User: The target is a MIR domain-containing protein from Heterotrichida.

Target sequence: MAHFGDHQLVRYGVPIKLVHIGTRKTLHSHLINYPTGSHQQEVTCFHERDDNDWWIIKGPDGNGRFNCPIGAPVLNHSIIRLEHVLTYRNLHSHHGFKSPATNQGEVTAFGEFGIGDANDNWRLEVQGHHPGAPWRINEQVKLIHVATNHALHSHNGHNTPGSDQQEVTAFGERDANDLWAIEVLG

Starting binder: QKSAEELYKEYVELLRSARLSLVLAYSKSSSSSSSSSSIEFVADSIDELREIYDKLSKAFGGKDDEKILRKLSRRLEELEELGEAFIRRRRRQ

Co-folded model of the target and the binder:
Amino acid sequence: MAHFGDHQLVRYGVPIKLVHIGTRKTLHSHLINYPTGSHQQEVTCFHERDDNDWWIIKGPDGNGRFNCPIGAPVLNHSIIRLEHVLTYRNLHSHHGFKSPATNQGEVTAFGEFGIGDANDNWRLEVQGHHPGAPWRINEQVKLIHVATNHALHSHNGHNTPGSDQQEVTAFGERDANDLWAIEVLG
Amino acid sequence: QKSAEELYKEYVELLRSARLSLVLAYSKSSSSSSSSSSIEFVADSIDELREIYDKLSKAFGGKDDEKILRKLSRRLEELEELGEAFIRRRRRQ
């Protein structure tokens, strides 16, 4: 579907696939827990496309609900949550737990039925645009974990011990491996 | 007659299936027959989820199960909202 305007916008409640710019792998989660750290559900970047790379964007503090006007555009600098569709858990990070391969901030999918906590909150930073600008497919973004100020990050050569997929972390610095884009917009 | 545990499992699995079907409908091109099948399945699933919820609420009958019932009701409301948003999105395309 090649429409300008309304159909190019990323919207709350519309399923998405999020691609890591540097490696072209998509954000992925599955029913495997880390063997270390928090022992919560693993989040990775994966080279194939399957149903485990669907996510839904929702507002913060929804207690399992979207807490947003479903269908409304997601705006630059909004605080958002990303819910993993198949497992009903939220993209999550926290102080004090380290990733197994690179010893950076651990990133998990957390919560029963999408019920989580403030560590599910990420600030959207659409690169090159002002606060309040809409987010469009293929635009490069950073996702900044609100509680830690770490960026969602991944890079080649570092795989998780459980699934042997590319590790995703919350990274305390900023580099090009913090860049993501919406590859598929439902 | 099914137990509360069996009803809970059925509810959760149908909810998961319906959400996945809706997500896959979003991923489809403008094929109307495939989309209509998915929308119909989601609508039927919502009706079935309501029936299972009613049976589950009667099977629980207890004070300690209100929190579980509220969680399930919230997830059904969410599926309904997502389904309505999908229909609105398709009508604008």
């Amino acid at each position: 579907m090649a429409h300008f305007g309304d159909h190019q916008l990323v919207r709350y409640g519309v399923p998405i696939k999020l691609v890591h710019i540097g490696t072209r792998k998509t954000l992925h989660s599955h029913l495997i827990n880390y063997p270390t750290g928090s022992h919560q559900q693993e989040v990775t970047c994966f080279h194939e496309r399957d149903d485990n790379d669907w996510w839904i964007i929702k507002g913060p503090d929804g207690n399992g609900r979207f807490n947003c006007p479903i269908g409304a555009p997601v705006l630059n600098h909004s605080i958002i949550r990303l819910e993993h569709v198949l497992t009903y858990r939220n993209l999550h990070s926290h102080h004090g737990f380290k990733s197994p391969a690179t010893n950076q901030g651990e990133v998990t999918a957390f919560g029963e039925f999408g019920i989580g906590d403030a560590n599910d909150n990420w600030r959207l930073e659409v690169q090159g645009h002002h606060p309040g600008a809409p987010w469009r497919i293929n635009e490069q973004v950073k996702l900044i974990h609100v509680a830690t100020n770490h960026a969602l990050h991944s890079h080649n050569g570092h795989n998780t011990p459980g699934s042997d997929q590319q590790e995703v972390t919350a990274f305390g610095e900023r580099d090009a491996n913090d860049l993501w884009a919406i590859e598929v917009l439902g | 007659q099914k137990s509360a545990e069996e009803l809970y499992k059925e509810y959760v699995e149908l909810l998961r299936s319906a959400r996945l079907s809706l997500v896959l409908a979003y991923s489809k091109s403008s094929s109307s027959s495939s989309s209509s099948s998915s929308i119909e399945f989601v609508a039927d699933s919502i009706d079935e989820l309501r029936e299972i919820y009613d049976k589950l609420s009667k099977a629980f009958g207890g004070k300690d199960d209100e929190k579980i019932l509220r969680k399930l009701s919230r997830r059904l409301e969410e599926l309904e909202e997502l389904g309505e948003a999908f229909i609105r999105r398709r009508r604008r395309q």

All structures and effects on binding discussed here come from computation, not from experiment.

What does R89A, in the binder's third helix, do?

Expert: Computed binding goes up. The binder's R89 hydrogen-bonds to the backbone of target G186 but sits near target R11, another positive charge. Alanine gives up that bond and packs against target A2, H3 and F4, while binder Y26 also reaches target F4. Less repulsion and a closer fit probably explain the gain. This candidate becomes the template on which further changes are made.

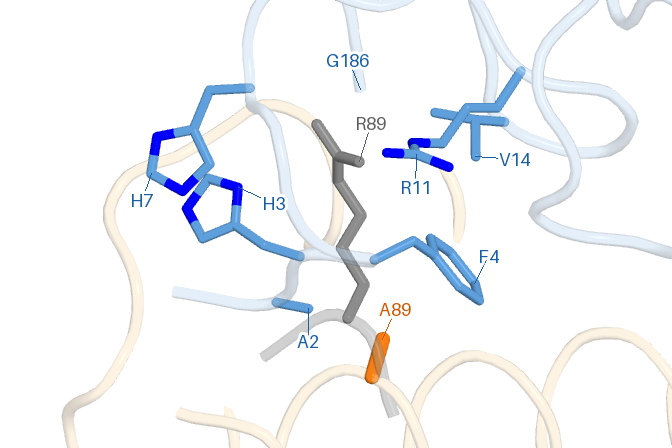
R89A near target A2, H3, F4, R11 and G186, with the old side chain gray, the new one orange and target residues blue. In every panel, a dashed line is a polar contact in that particular model; the discussion ignores those that don't recur across predictions.

User: What about reversing a charge in that helix with R74D?

Expert: It outperforms the template in silico. Binder R74 hydrogen-bonds to the backbone of target N63, but it lies against the positive target R65. Aspartate forms a salt bridge with that arginine, as does binder E81. Turning repulsion into attraction appears to be worth more than the lost hydrogen bond, and R74D joins the template.

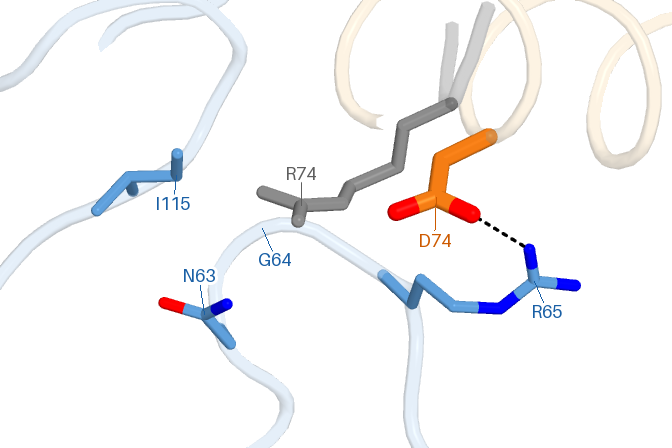
R74D beside target N63, G64 and R65.

User: How does R19K, in the first helix, fare?

Expert: By the model, it is much less likely to bind. Binder R19 forms a salt bridge with target E83 and rests against target V85 and Y88. Lysine keeps the bridge and the Y88 contact but loses V85. Charge alone seems insufficient here, perhaps because arginine's broad, flat tip offers more packing and hydrogen bonding. The template keeps R19.

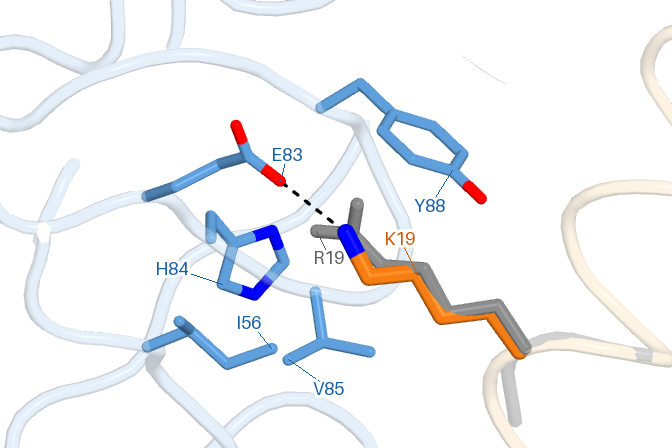
R19K with target E83, H84, V85 and Y88.

User: And R75Y, in the third helix?

Expert: Computed binding drops sharply, so the change is discarded. Binder R75 hydrogen-bonds to the backbone of target G64 and F113 and lies against the rings of target Y88 and F113. With tyrosine, the model finds no reliable placement for the binder, so there are no new contacts to interpret. A rigid ring probably cannot reproduce arginine's backbone bonds.

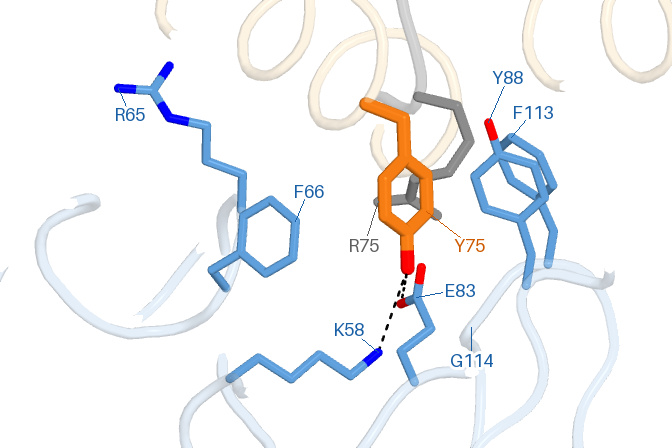
R75Y among target K58, R65, E83, Y88 and F113.

User: What happens with L24H in the first helix and E77R in the third?

Expert: Computed binding is about unchanged. Binder L24 only grazes target D51 and W54, whereas histidine hydrogen-bonds to D51. Meanwhile, E77R replaces a salt bridge to target R65 with a meeting of like charges. A gain and a loss may cancel, or both may matter little. Neither change is kept.

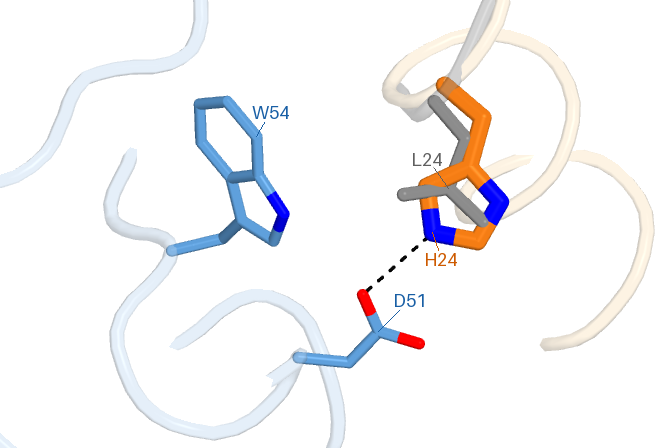
L24H next to target D51 and W54.

User: How does R75W compare with the template?

Expert: It underperforms badly in silico. Tryptophan packs against target F113 and I115, but arginine's backbone hydrogen bonds and its contact with target Y88 are gone. The first helix also loosens, as binder L15, R19 and V23 lose contact with target Y88, V85 and W54, respectively. Hydrophobic bulk seems a poor substitute for those polar bonds, and R75 stays.

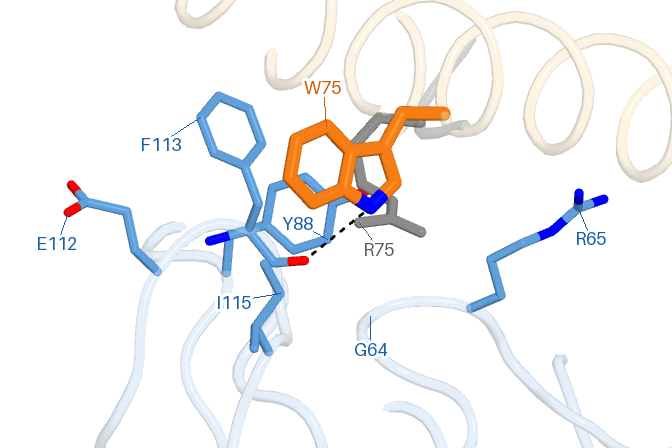
R75W near target G64, Y88, F113 and I115.

User: What does A85M, in the third helix, do?

Expert: It is computed to be essentially neutral. Binder A85 touches target F4, and the longer methionine also reaches target G13, V14 and I70. There is evidently room for it, but the contacts do not explain why the extra packing brings no benefit. The template retains alanine.

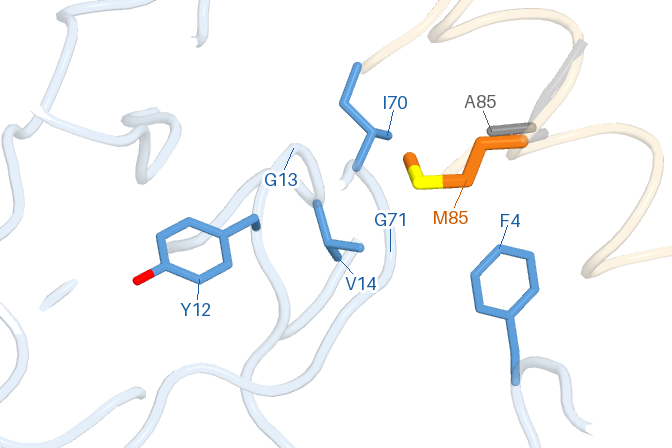
A85M with target F4, G13, V14 and I70.

User: What about R75Q?

Expert: This change is computed to be strongly unfavorable. Glutamine still lies against target Y88 and F113, keeps the bond to the F113 backbone and adds one to Y88. However, it loses target G64, and binder R19 comes away from target V85. Taken with tyrosine and tryptophan, this suggests that the site needs arginine's combination of reach, charge and hydrogen-bond donors. The template is unchanged.

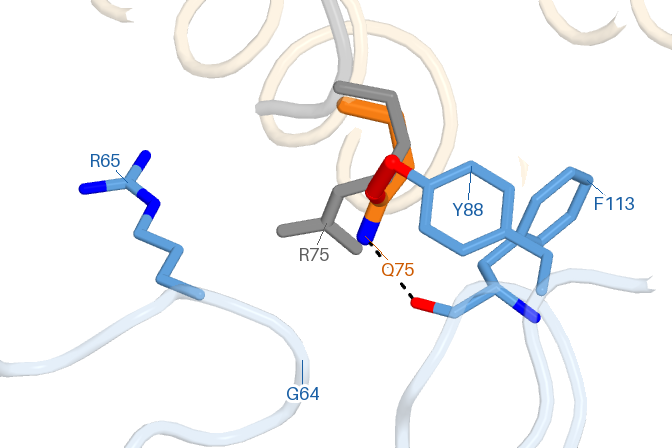
R75Q beside target G64, R65, Y88 and F113.

User: What if Y8F in the first helix is paired with L82G in the third?

Expert: The candidate is far less likely to bind, by the model, and is set aside. At binder position 8, phenylalanine touches target F113 just as tyrosine does. Binder L82 covers target G13, F66 and I70, while glycine makes only a glancing contact with I70. Glycine also tends to destabilize helices, so L82G is the likelier cause, though the pair does not isolate it.

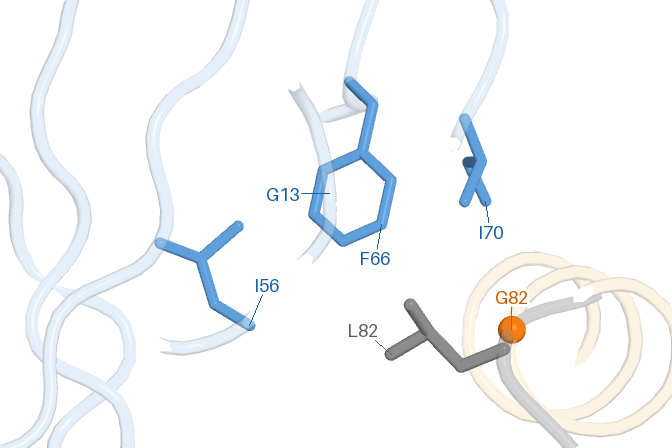
L82G facing target G13, I56, F66 and I70.

User: And R19Y together with K71I, which is in the third helix?

Expert: Computed binding falls steeply, and neither change is kept. The binder shifts on the target. Its Y19 lies against target P15 and F66, abandoning arginine's salt bridge with target E83. Binder I71 keeps lysine's contact with target I115 and adds F113, while binder V23 and Y26 lose target V85 and P15. The missing salt bridge may drive the shift, but this candidate cannot separate the changes.

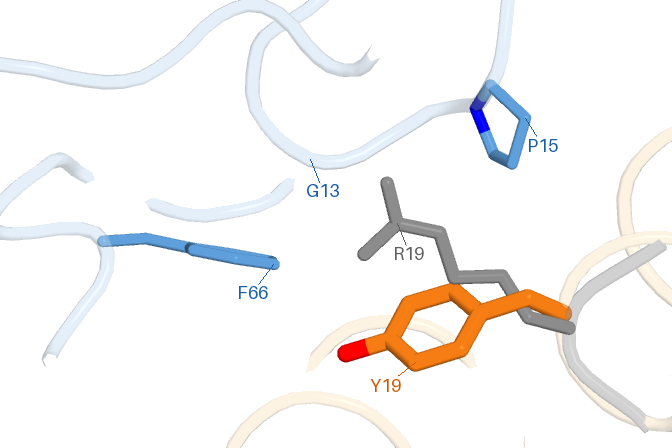
R19Y with target G13, P15 and F66, the old binder superimposed on the new pose.

User: What does Y8E do?

Expert: The candidate performs about like the template in silico and is not adopted. Binder Y8 touches target F113, whereas glutamate makes no lasting contact with the target. The ring therefore looks dispensable, which strengthens the suspicion that L82G causes the loss when paired with Y8F.

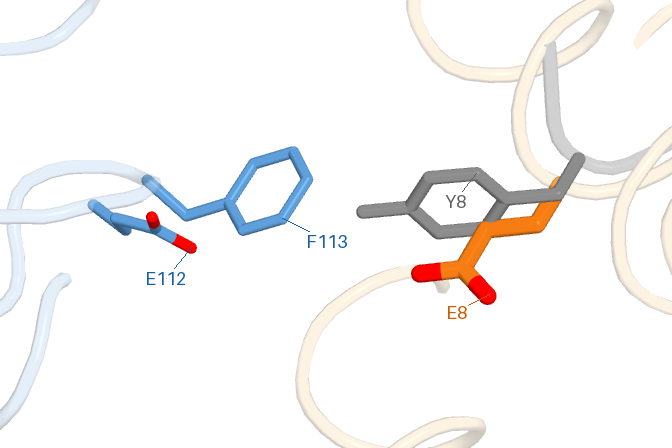
Y8E near target E112 and F113.

User: How do R16V and R19I, both in the first helix, fare together?

Expert: They are computed to be highly unfavorable, and the template stands. Binder R16 only brushes target L86 and Y88, while R19 holds the salt bridge to target E83. With these short, branched replacements, the predicted placement is too uncertain to yield contacts. Losing R19 is the more plausible cause, although a contribution from R16V cannot be excluded.

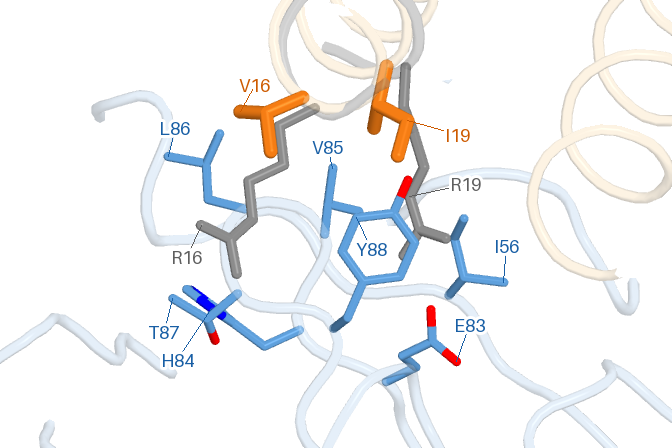
R19I and R16V near target E83, V85, L86 and Y88, the variant superimposed on the earlier design's pose.

User: What about R19Y by itself?

Expert: It underperforms by a wide margin in silico and is dropped. Tyrosine cannot form arginine's salt bridge with target E83, and the model settles on no dependable arrangement of the complex. R19Y is thus enough for a large predicted loss without K71I, whose own effect remains unknown.

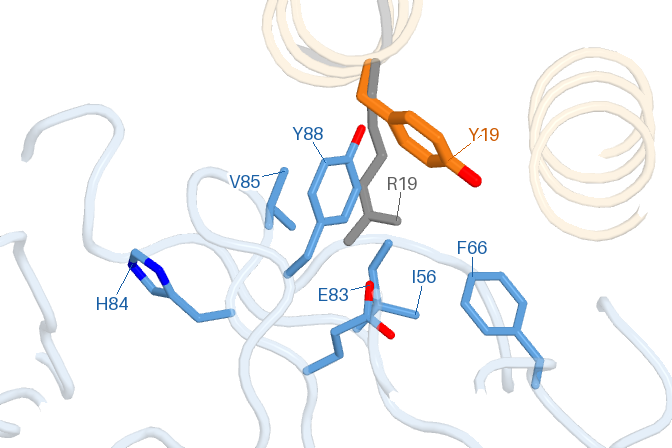
R19Y among target F66, E83, V85 and Y88.

User: What happens with S29P, in the loop after the first helix, plus E78L in the third helix?

Expert: This candidate is more likely to bind, by the model, and becomes the template. Binder E78 lies against target R65 and F66 and hydrogen-bonds to the F66 backbone. Leucine keeps only the packing on F66, and binder E81 loses its bridge to target R65. Neither serine nor proline at binder position 29 makes steady contact. A nonpolar side chain may suit the target's ring better, or proline may stiffen the loop, but neither change can be credited alone.

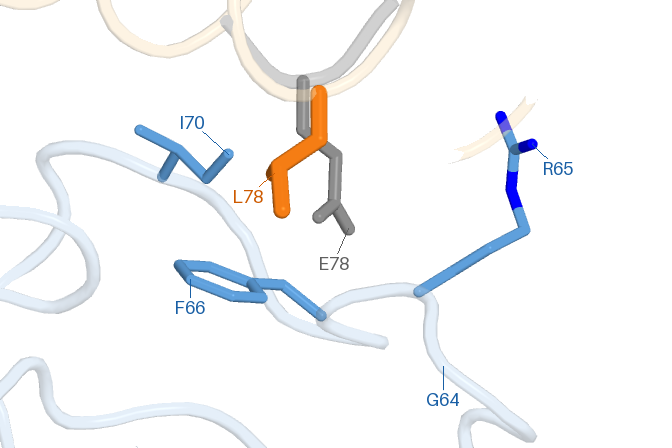
E78L beside target G64, R65, F66 and I70.

User: And S30V, in the same loop?

Expert: Computed binding holds roughly level. Neither serine nor valine maintains contact with the target here, which probably explains the indifference. The template keeps S30.

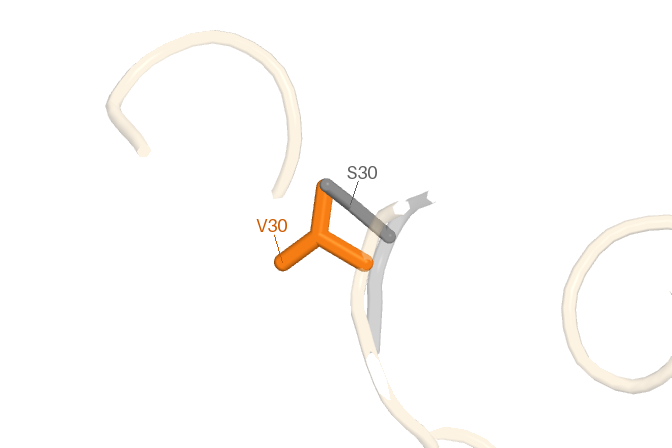
S30V, with no target residue close enough to be drawn.

User: How does R19K do when combined with S27A, at the end of the first helix?

Expert: Computed binding goes down, so both are left out. Lysine preserves the salt bridge to target E83, the packing on target V85 and Y88, and the bond to the V85 backbone, but it lacks arginine's bond to the backbone of target H84. Binder A27 touches target W54, where serine has no steady contact. The loss is milder than with R19K alone, but the template also differs, so S27A cannot be called a rescue.

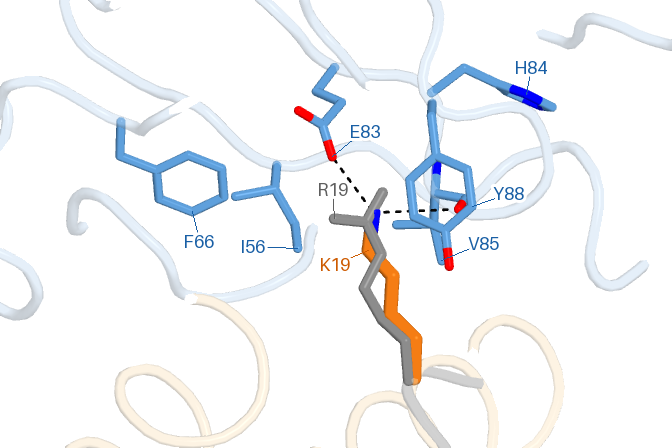
R19K with target E83, H84, V85 and Y88.

User: What about S27A with F86Y, in the third helix?

Expert: By the model, the pair makes the candidate much less likely to bind, and it is not kept. Neither original residue holds a steady contact. Binder A27 now meets target P15 and W54, and binder Y86 touches target F4 and hydrogen-bonds to the backbone of target G13. However, binder L20, V23 and Y26 lose target D51, W54 and V14, respectively. The new contacts may unseat the first helix, though it is unclear which change is responsible.

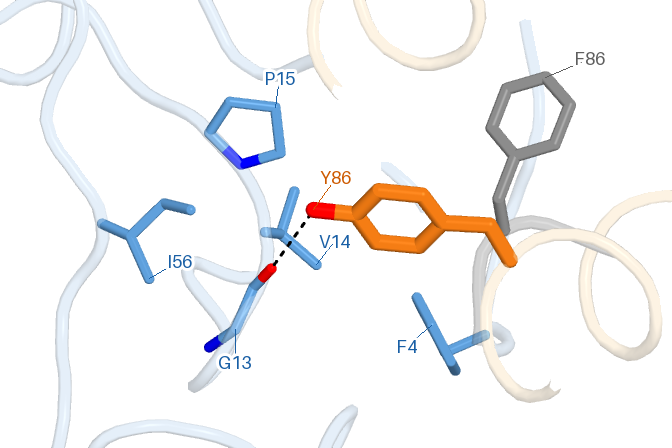
F86Y near target F4, G13, V14 and P15.

User: What does L15E, in the first helix, do?

Expert: It is computed to be unfavorable, so leucine stays. Both side chains rest against target Y88, but glutamate brings a charge to that aromatic surface, which may carry a cost in shedding water. Binder V12 also loses its contact with target F113.

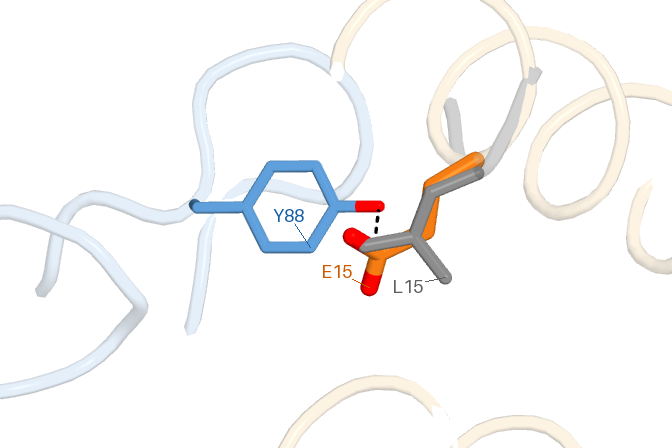
L15E against target Y88.

User: Which design is best overall, and what does this target want from a binder?

Expert: The best is the template carrying R89A, R74D, S29P and E78L. It far outperforms the starting binder in silico, and its interface is predicted with confidence.

Final binder: QKSAEELYKEYVELLRSARLSLVLAYSKPSSSSSSSSSIEFVADSIDELREIYDKLSKAFGGKDDEKILRKLSDRLELLEELGEAFIRARRRQ

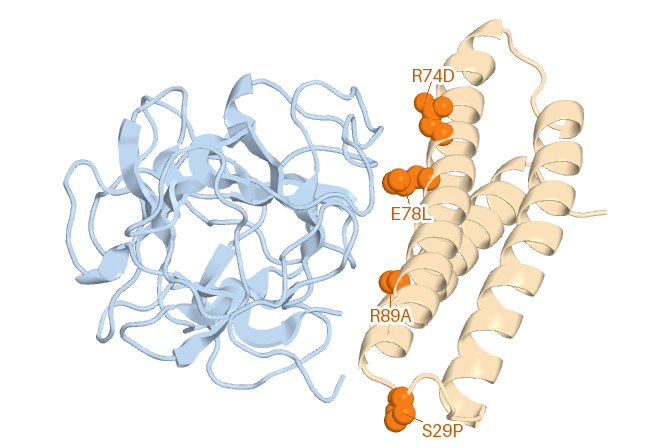
The whole final complex, with the target pale blue, the binder pale orange and side chains that differ from the start as orange spheres.

Above all, the predictions favor arginine at binder positions 19 and 75. In the final design, both form salt bridges with target E83 and lie against target Y88. Binder R19 also bonds to the backbone of target H84 and V85, and binder R75 to that of target G64 and F113. Every candidate replacing either arginine fares worse, even with lysine at 19 or glutamine at 75.

Around them, the model favors nonpolar packing: binder L15 on target Y88, probably L82 on target G13, F66 and I70, and possibly L78 on target F66. Binder L20, V23 and Y26 extend the interface over target L86, W54 and P15, though no candidate changes them.

Near the target's arginines, the predictions favor an acid at binder position 74, facing target R65, and a small neutral residue at 89, near target R11. Binder positions 8, 30 and 85 tolerate the changes tried. They argue against arginine at 74 or 89, glutamate at 15 and probably glycine at 82, and against assuming that added contacts mean better predicted binding.